An antibody Fv against a halobacterial output domain-containing protein

The starting design was an antibody Fv whose loops sat against the strands and C-terminal tail of its target, a halobacterial output domain-containing protein.

Target sequence: MDSYDCTATLEWWANPSMCLGSFRVTLTVSMLSDGRRRIAAPRSPMSEPERERLDLLLRLDPVCSLRFEDDSTVLVHVNAEDADGRLVLSPCESAAP

Starting design: VH: QVQLVQSGAEVKKPGSSVKVSCKASGYSFTKSLISWVRQAPGQGLEYLGIIRINVDKYNYNEKFKGRVTITADKSTSTAYMELSSLRSEDTAVYYCARGPDGRGRRGYFFDVWGQGTMVTVSS VL: DVVMTQSPLSLPVTLGQPASISCRSSQSVQNIFGTNPLDWFQQRPGQSPRRLIYEASNRDSGVPDRFSGSGSGTDFTLKISRVEAEDVGVYYCMQRIKAPRTFGQGTKLEIK

Predicted starting complex, target first:
Amino acid sequence: MDSYDCTATLEWWANPSMCLGSFRVTLTVSMLSDGRRRIAAPRSPMSEPERERLDLLLRLDPVCSLRFEDDSTVLVHVNAEDADGRLVLSPCESAAP
Amino acid sequence: QVQLVQSGAEVKKPGSSVKVSCKASGYSFTKSLISWVRQAPGQGLEYLGIIRINVDKYNYNEKFKGRVTITADKSTSTAYMELSSLRSEDTAVYYCARGPDGRGRRGYFFDVWGQGTMVTVSS
Amino acid sequence: DVVMTQSPLSLPVTLGQPASISCRSSQSVQNIFGTNPLDWFQQRPGQSPRRLIYEASNRDSGVPDRFSGSGSGTDFTLKISRVEAEDVGVYYCMQRIKAPRTFGQGTKLEIK
Repeated sequence: MDSYDCTATLEWWANPSMCLGSFRVTLTVSMLSDGRRRIAAPRSPMSEPERERLDLLLRLDPVCSLRFEDDSTVLVHVNAEDADGRLVLSPCESAAP
Repeated sequence: QVQLVQSGAEVKKPGSSVKVSCKASGYSFTKSLISWVRQAPGQGLEYLGIIRINVDKYNYNEKFKGRVTITADKSTSTAYMELSSLRSEDTAVYYCARGPDGRGRRGYFFDVWGQGTMVTVSS
Repeated sequence: DVVMTQSPLSLPVTLGQPASISCRSSQSVQNIFGTNPLDWFQQRPGQSPRRLIYEASNRDSGVPDRFSGSGSGTDFTLKISRVEAEDVGVYYCMQRIKAPRTFGQGTKLEIK
């Protein structure tokens, strides 16, 4: 019951001026019992070429920027948890903003 | 054990550059990041920038962009911070610190610091 | 930049008594995961900083349980339940939600 969806764009940046991948995703945000949130996105809406490109980029660096409709961004670590084909997002401590 | 060992103290003239080294041991250097922080005498901590070692991606505090360069040498497990166009206000102790590899893992954020390197800028 | 404001800046405490240090941020440090990437550091005289608390409330390994952190959003507190002589030093909060990472001004804890 404690979940909702929102849309965002997952962006993979090679450097501050060069984005090599841009992927629209629907995030499912689930509330956990301790007040934290689990955030995941299905991979199934992506085309096969999109999934292959995303997988390549994530093997190089699993850290992405997540851009929302209000143009705000947050850094996330992207894991491909393949039991049901979802991407699981977690907090990122890396150097990017 | 896990260690970060920094190069020795330096005395520099205004307008010159300094390059501080930070040698890592006791863990997998390429699966981490190194951040740099400084502290002027009697003052607080100031973040300079960071390098993610495996992917060679960096980010600098905008205050220092243009003067600070952070690099790493994977073969020697050593990170470097170079500050150019030195001024007296750059007199500080410079620290390196280890962070996680970008996976967001709990338990070893900034948990290892170098001993600090005093850089004195005077004419 | 996110501005971190600590209070008090100087904190004389009687040995064995509690101490409390406040840290306020100019904008929320809560991320989309519902956690607060705000850390607390201790710097003893002449030493490198040491992390005490990560993500607002989690004690690092080896940190005595008399240290605790709390808060969310913009208001955070570090508490020491019973101050010991070894606790003398400067305490800093740091946010890592937005670049550049920024520290509070520091709170100098002294035994009076």

All structures and binding effects described here came from computation, not experiment. Numbering is sequential along each chain.

Heavy-chain Arg52 and Lys57 formed salt bridges with target Asp61, while light-chain Ile32 and Phe33 covered a hydrophobic patch around target Ile39. The target's tail, Glu93 to Pro97, met both chains. Each step was built on the best design so far and compared with it.

Step 1, light-chain p.Arg96Tyr, replaced an arginine that formed a salt bridge with target Glu93. Predicted affinity fell sharply. No reliable bound structure emerged, plausibly because neutral tyrosine could not balance the glutamate's charge.

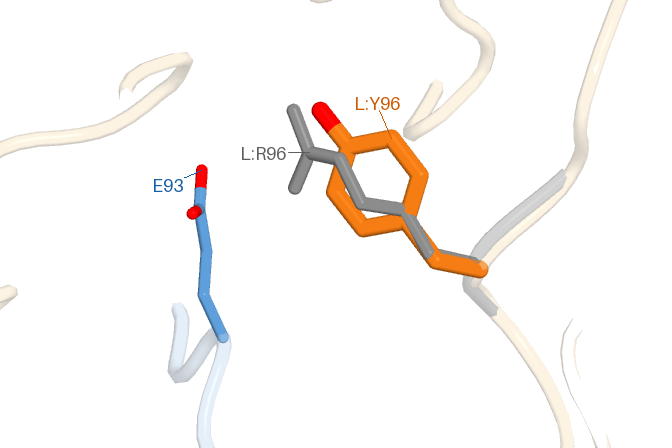
Light-chain p.Arg96Tyr overlaid on the earlier pose, with the old side chain gray, the new one orange and target Glu93 blue. These views use one predicted model apiece and draw its polar contacts as dashes; a bond that most other predictions lack is treated as absent in the text.

Step 2, light-chain p.Ala99Gly, removed a methyl group resting against target Pro97. The variant was far less likely to bind, by the model. Its placement was uncertain; lost packing or a more flexible loop may have been responsible.

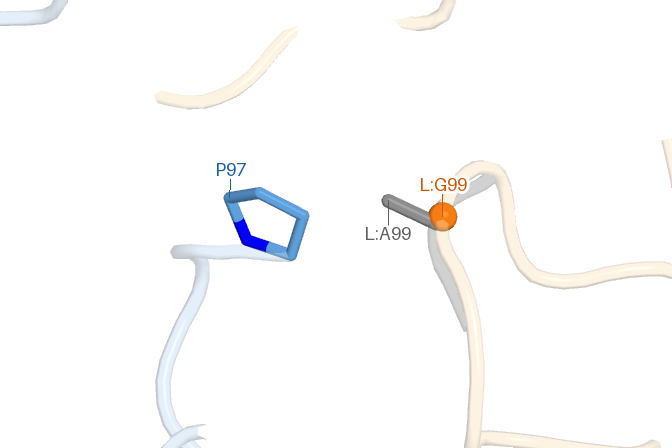
Light-chain p.Ala99Gly overlaid on the earlier pose, beside target Pro97.

In step 3, heavy-chain p.Ile50Leu changed a side chain lying against target Ala95. Predicted affinity rose, and the replacement was kept. Leucine only grazed target Ala95 and Ala96. Heavy-chain Arg106 no longer sat near the similarly charged target Arg36, although light-chain Arg96 lost its salt bridge. Reduced repulsion may have helped, but these mixed changes gave no clear explanation.

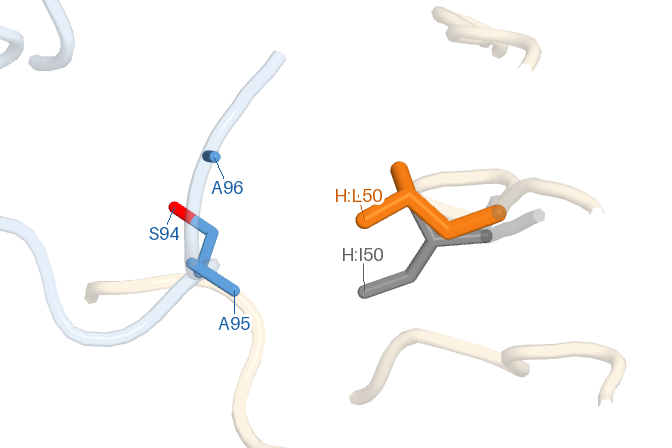
Heavy-chain p.Ile50Leu with target Ser94, Ala95 and Ala96.

Step 4, light-chain p.Ala99Phe, put an aromatic ring where alanine met target Pro97. This was predicted to be helpful and was carried forward. The phenylalanine lay against target Ala95. Heavy-chain Arg52 gained contact with target Ala96 and a hydrogen bond to the backbone of target Pro97, which now touched heavy-chain Lys57 instead of Asn59. The larger side chain probably seated the tail more snugly.

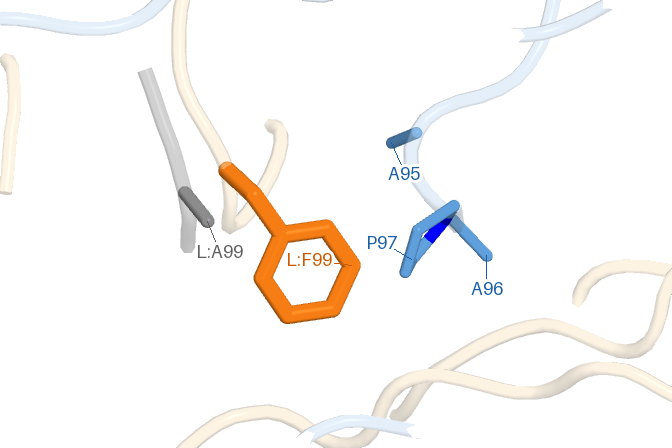
Light-chain p.Ala99Phe with target Ala95, Ala96 and Pro97.

Step 5 combined heavy-chain p.Lys57Asn/p.Pro100Leu. The lysine had paired with target Asp61 and hydrogen-bonded to the backbone of target Trp13 and Pro97; the proline had touched target Glu93. The variant was expected to be a much weaker binder. It could not be placed reliably, and this step alone could not separate the two effects.

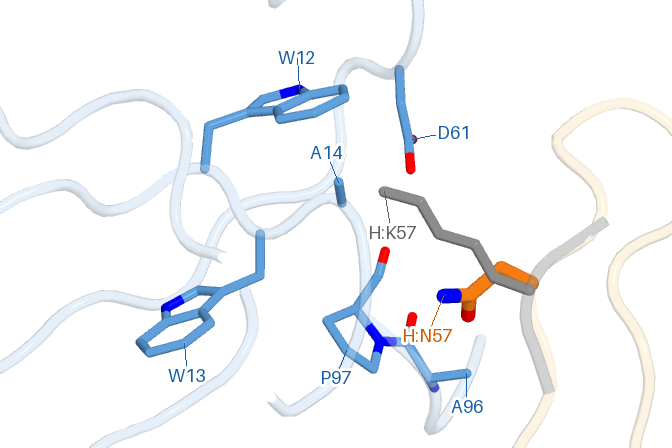
Heavy-chain p.Lys57Asn overlaid on the earlier pose, near target Trp13, Asp61 and Pro97.

Step 6, heavy-chain p.Arg103Ala/p.Gly104Asp, changed an arginine lying against target His77 and a glycine with no consistent target contact. Predicted affinity was higher, and both replacements were retained. Alanine just brushed target His77 and Asn79, and aspartate found no lasting partner. Heavy-chain Leu50 lost its packing with target Ala95, and heavy-chain Arg52 its hydrogen bond to target Pro97. The contacts did not explain the gain, and neither replacement could be credited alone.

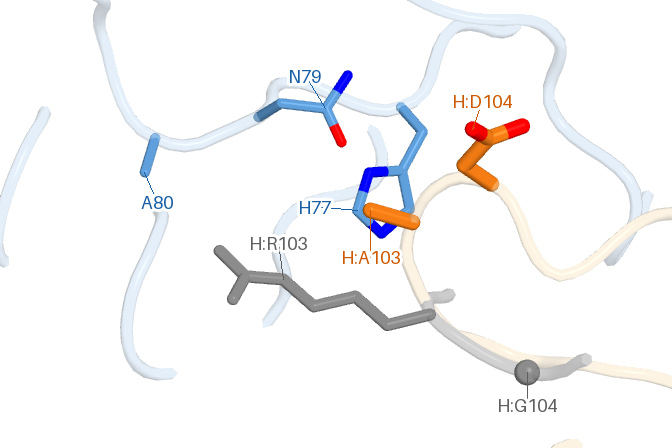
Heavy-chain p.Arg103Ala/p.Gly104Asp with target His77, Asn79 and Ala80.

In step 7, light-chain p.Thr35Arg replaced a threonine touching target Arg36. Predicted affinity was lower. The new arginine reached target Pro91 as well as Arg36, and the heavy chain gained contacts, but repulsion between the neighbouring arginines probably outweighed these additions.

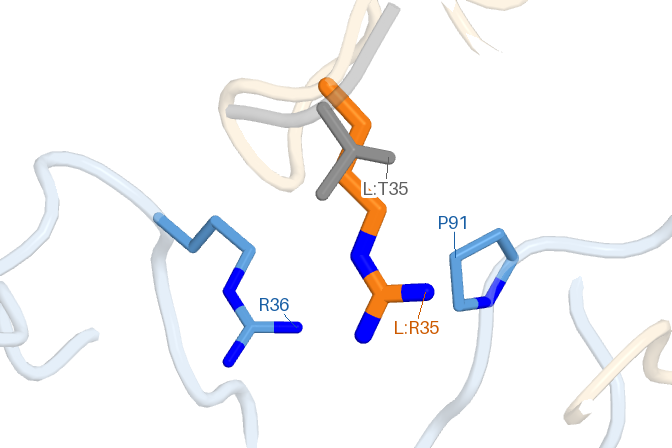
Light-chain p.Thr35Arg with target Arg36 and Pro91.

Step 8 was light-chain p.Phe33Leu. The phenylalanine had nestled among target Ile39, Val76, Leu89, Ser90 and Pro91, its backbone hydrogen-bonded to that of target Arg37. Predicted affinity fell steeply, and the binding arrangement became uncertain. Leucine, though hydrophobic, presumably could not fill the space of the broad, flat ring.

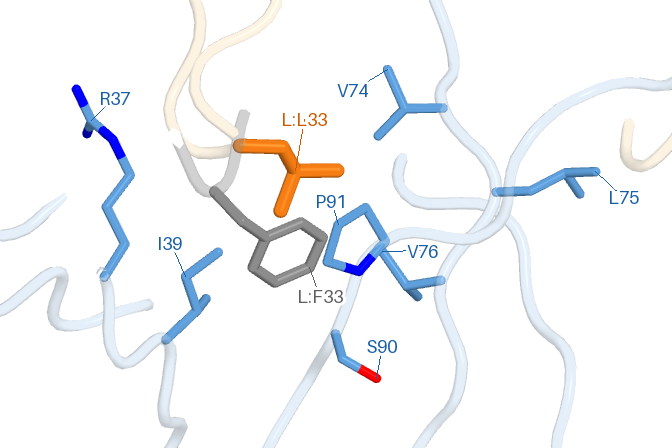
Light-chain p.Phe33Leu with target Arg37, Ile39, Val76 and Pro91.

Step 9, light-chain p.Gly34Gln, added a side chain where glycine skimmed target Gly35, Arg36 and Arg37. This was predicted to be very harmful. Glutamine rested against target Arg37 and some packing appeared elsewhere, but heavy-chain Arg52 and Lys57 lost their hydrogen bonds to the tail. Glycine's small size or backbone freedom may have been needed to position the Fv.

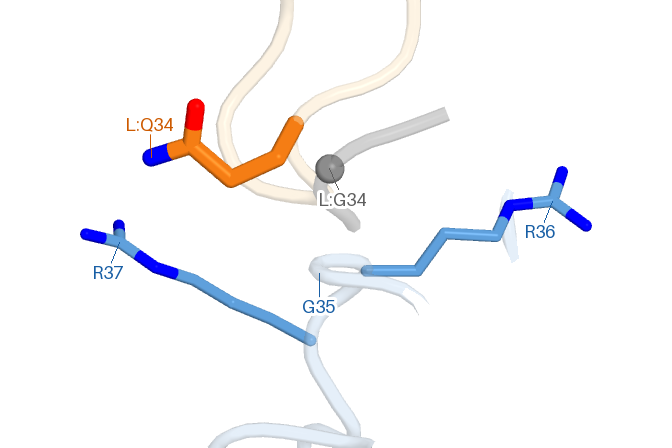
Light-chain p.Gly34Gln with target Gly35, Arg36 and Arg37.

Step 10 made heavy-chain p.Lys57Asn alone, at the lysine linking target Asp61, Trp13 and Pro97. Predicted affinity was far lower, with no dependable bound structure. Asparagine, shorter and uncharged, could not form the salt bridge and probably could not span the backbone sites. This replacement could by itself have accounted for step 5.

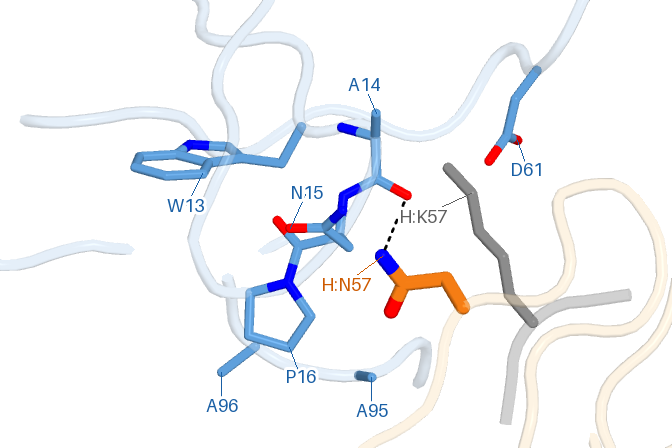
Heavy-chain p.Lys57Asn with target Trp13, Ala14 and Asp61.

Step 11, heavy-chain p.Lys57Asn/p.Asp111Glu, changed the same lysine along with an aspartate that had no regular target partner. The variant was much less likely to bind, by the model. Its position was unresolved; lengthening an acid outside the contact surface apparently could not make up for the lysine.

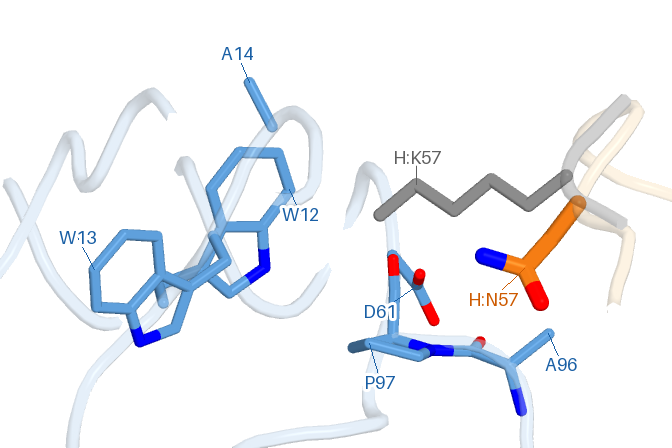
Heavy-chain p.Lys57Asn superimposed on the earlier pose, near target Trp12, Trp13 and Asp61.

Step 12 joined heavy-chain p.Lys57Asn to light-chain p.Phe99Thr, changing the partners of target Asp61 and Ala95, respectively. A far weaker binder was expected, and no trustworthy complex was obtained. Losing the lysine was probably sufficient, so the threonine's own effect remained unknown.

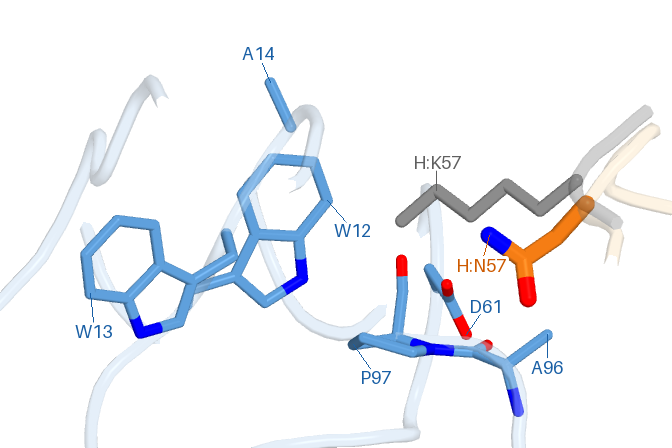
Heavy-chain p.Lys57Asn superimposed on the earlier pose, near target Asp61, Ala96 and Pro97.

Step 13 paired heavy-chain p.Pro100Asn with light-chain p.Phe33Pro, replacing the proline against target Glu93 and the ring in the hydrophobic patch. Predicted affinity fell greatly, and the new contacts could not be established. Proline lacks both an aromatic ring and a backbone NH, so it may have disrupted the light-chain loop's packing and its pairing with target Arg37, though neither replacement was tested alone.

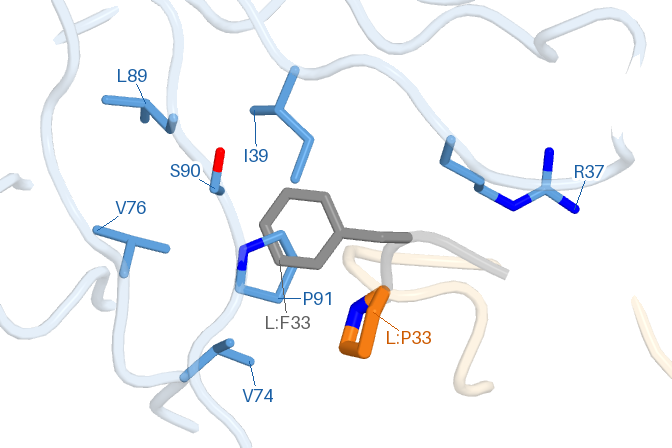
Light-chain p.Phe33Pro with target Arg37, Ile39, Val76 and Leu89.

In step 14, heavy-chain p.Leu33Ile/p.Arg106Ser changed residues touching target Ser94 and Glu93, respectively. The pair was predicted to be harmless but no real improvement, and was not kept. Each new residue held the same partner, and heavy-chain Asn59 gained contact with target Ala96, suggesting some latitude in side-chain shape here.

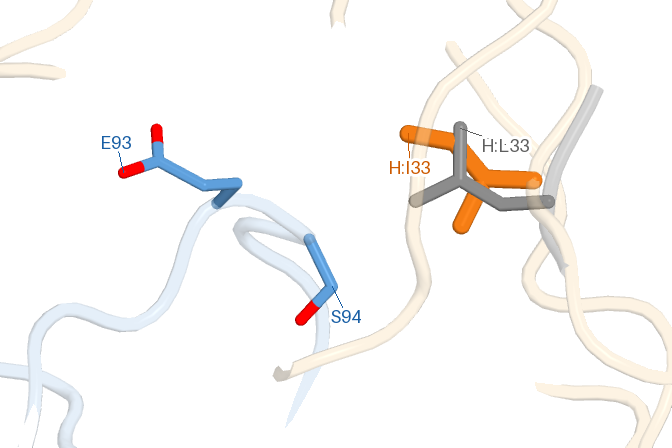
Heavy-chain p.Leu33Ile with target Glu93 and Ser94.

Step 15, light-chain p.Phe33Gln, put an amide in place of the ring contacting target Ile39, Val76 and Leu89. Predicted affinity was much lower, and the Fv had no well-defined position. Together with step 8, this suggested that the patch needed aromatic bulk, with polarity a possible further penalty.

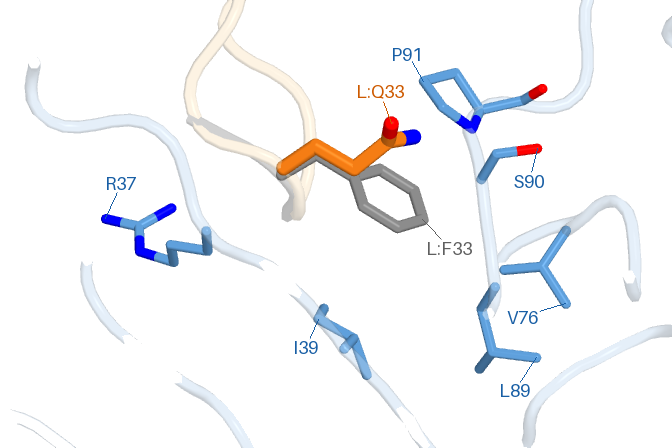
Light-chain p.Phe33Gln overlaid on the earlier pose, among target Ile39, Val76, Leu89 and Pro91.

Step 16, light-chain p.Ile32Glu, replaced an isoleucine that lay against target Ile39 and hydrogen-bonded through its backbone to target Arg37. This was predicted to be severely harmful. No convincing complex resulted, probably because burying a carboxylate against a hydrophobic surface is costly.

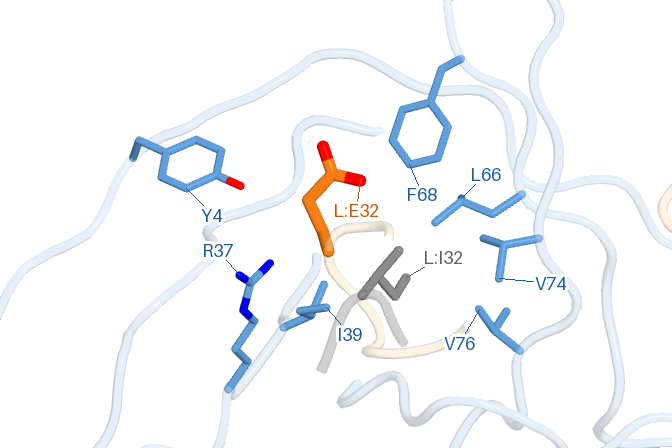
Light-chain p.Ile32Glu with target Arg37, Ile39, Phe68 and Val74.

The highest-ranked design was that of step 6, carrying heavy-chain p.Ile50Leu/p.Arg103Ala/p.Gly104Asp and light-chain p.Ala99Phe. Its predicted affinity was far higher than that of the start. Its interface was modelled with confidence and again included the salt bridge between light-chain Arg96 and target Glu93.

Final design: VH: QVQLVQSGAEVKKPGSSVKVSCKASGYSFTKSLISWVRQAPGQGLEYLGLIRINVDKYNYNEKFKGRVTITADKSTSTAYMELSSLRSEDTAVYYCARGPDGADRRGYFFDVWGQGTMVTVSS VL: DVVMTQSPLSLPVTLGQPASISCRSSQSVQNIFGTNPLDWFQQRPGQSPRRLIYEASNRDSGVPDRFSGSGSGTDFTLKISRVEAEDVGVYYCMQRIKFPRTFGQGTKLEIK

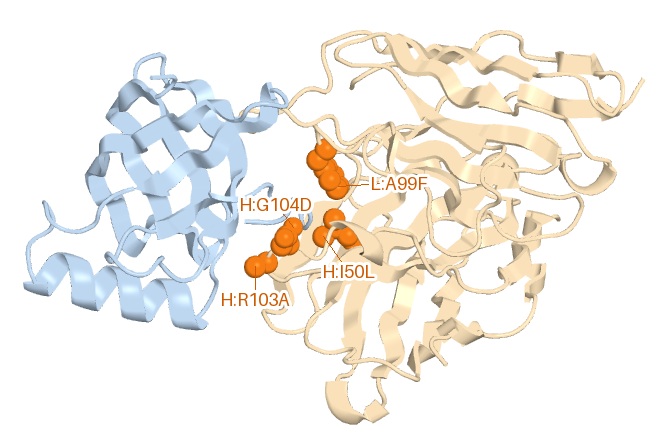
The whole final complex, with the target pale blue, the binder pale orange and side chains that differ from the start as orange spheres.

Against this target, the predictions favored hydrophobic light-chain Ile32 and aromatic Phe33 on the patch around target Ile39, followed by a compact light-chain Gly34. They favored long, positive side chains at the acidic sites: heavy-chain Lys57, alongside the untested Arg52, at target Asp61, and light-chain Arg96 at target Glu93. Along the tail, they preferred phenylalanine at light-chain position 99 and leucine at heavy-chain position 50, while heavy-chain Ala103 and Asp104 were supported only as a pair. They argued against removing the charge of heavy-chain Lys57 or light-chain Arg96, offering the hydrophobic patch smaller or polar side chains, and placing a positive charge beside target Arg36.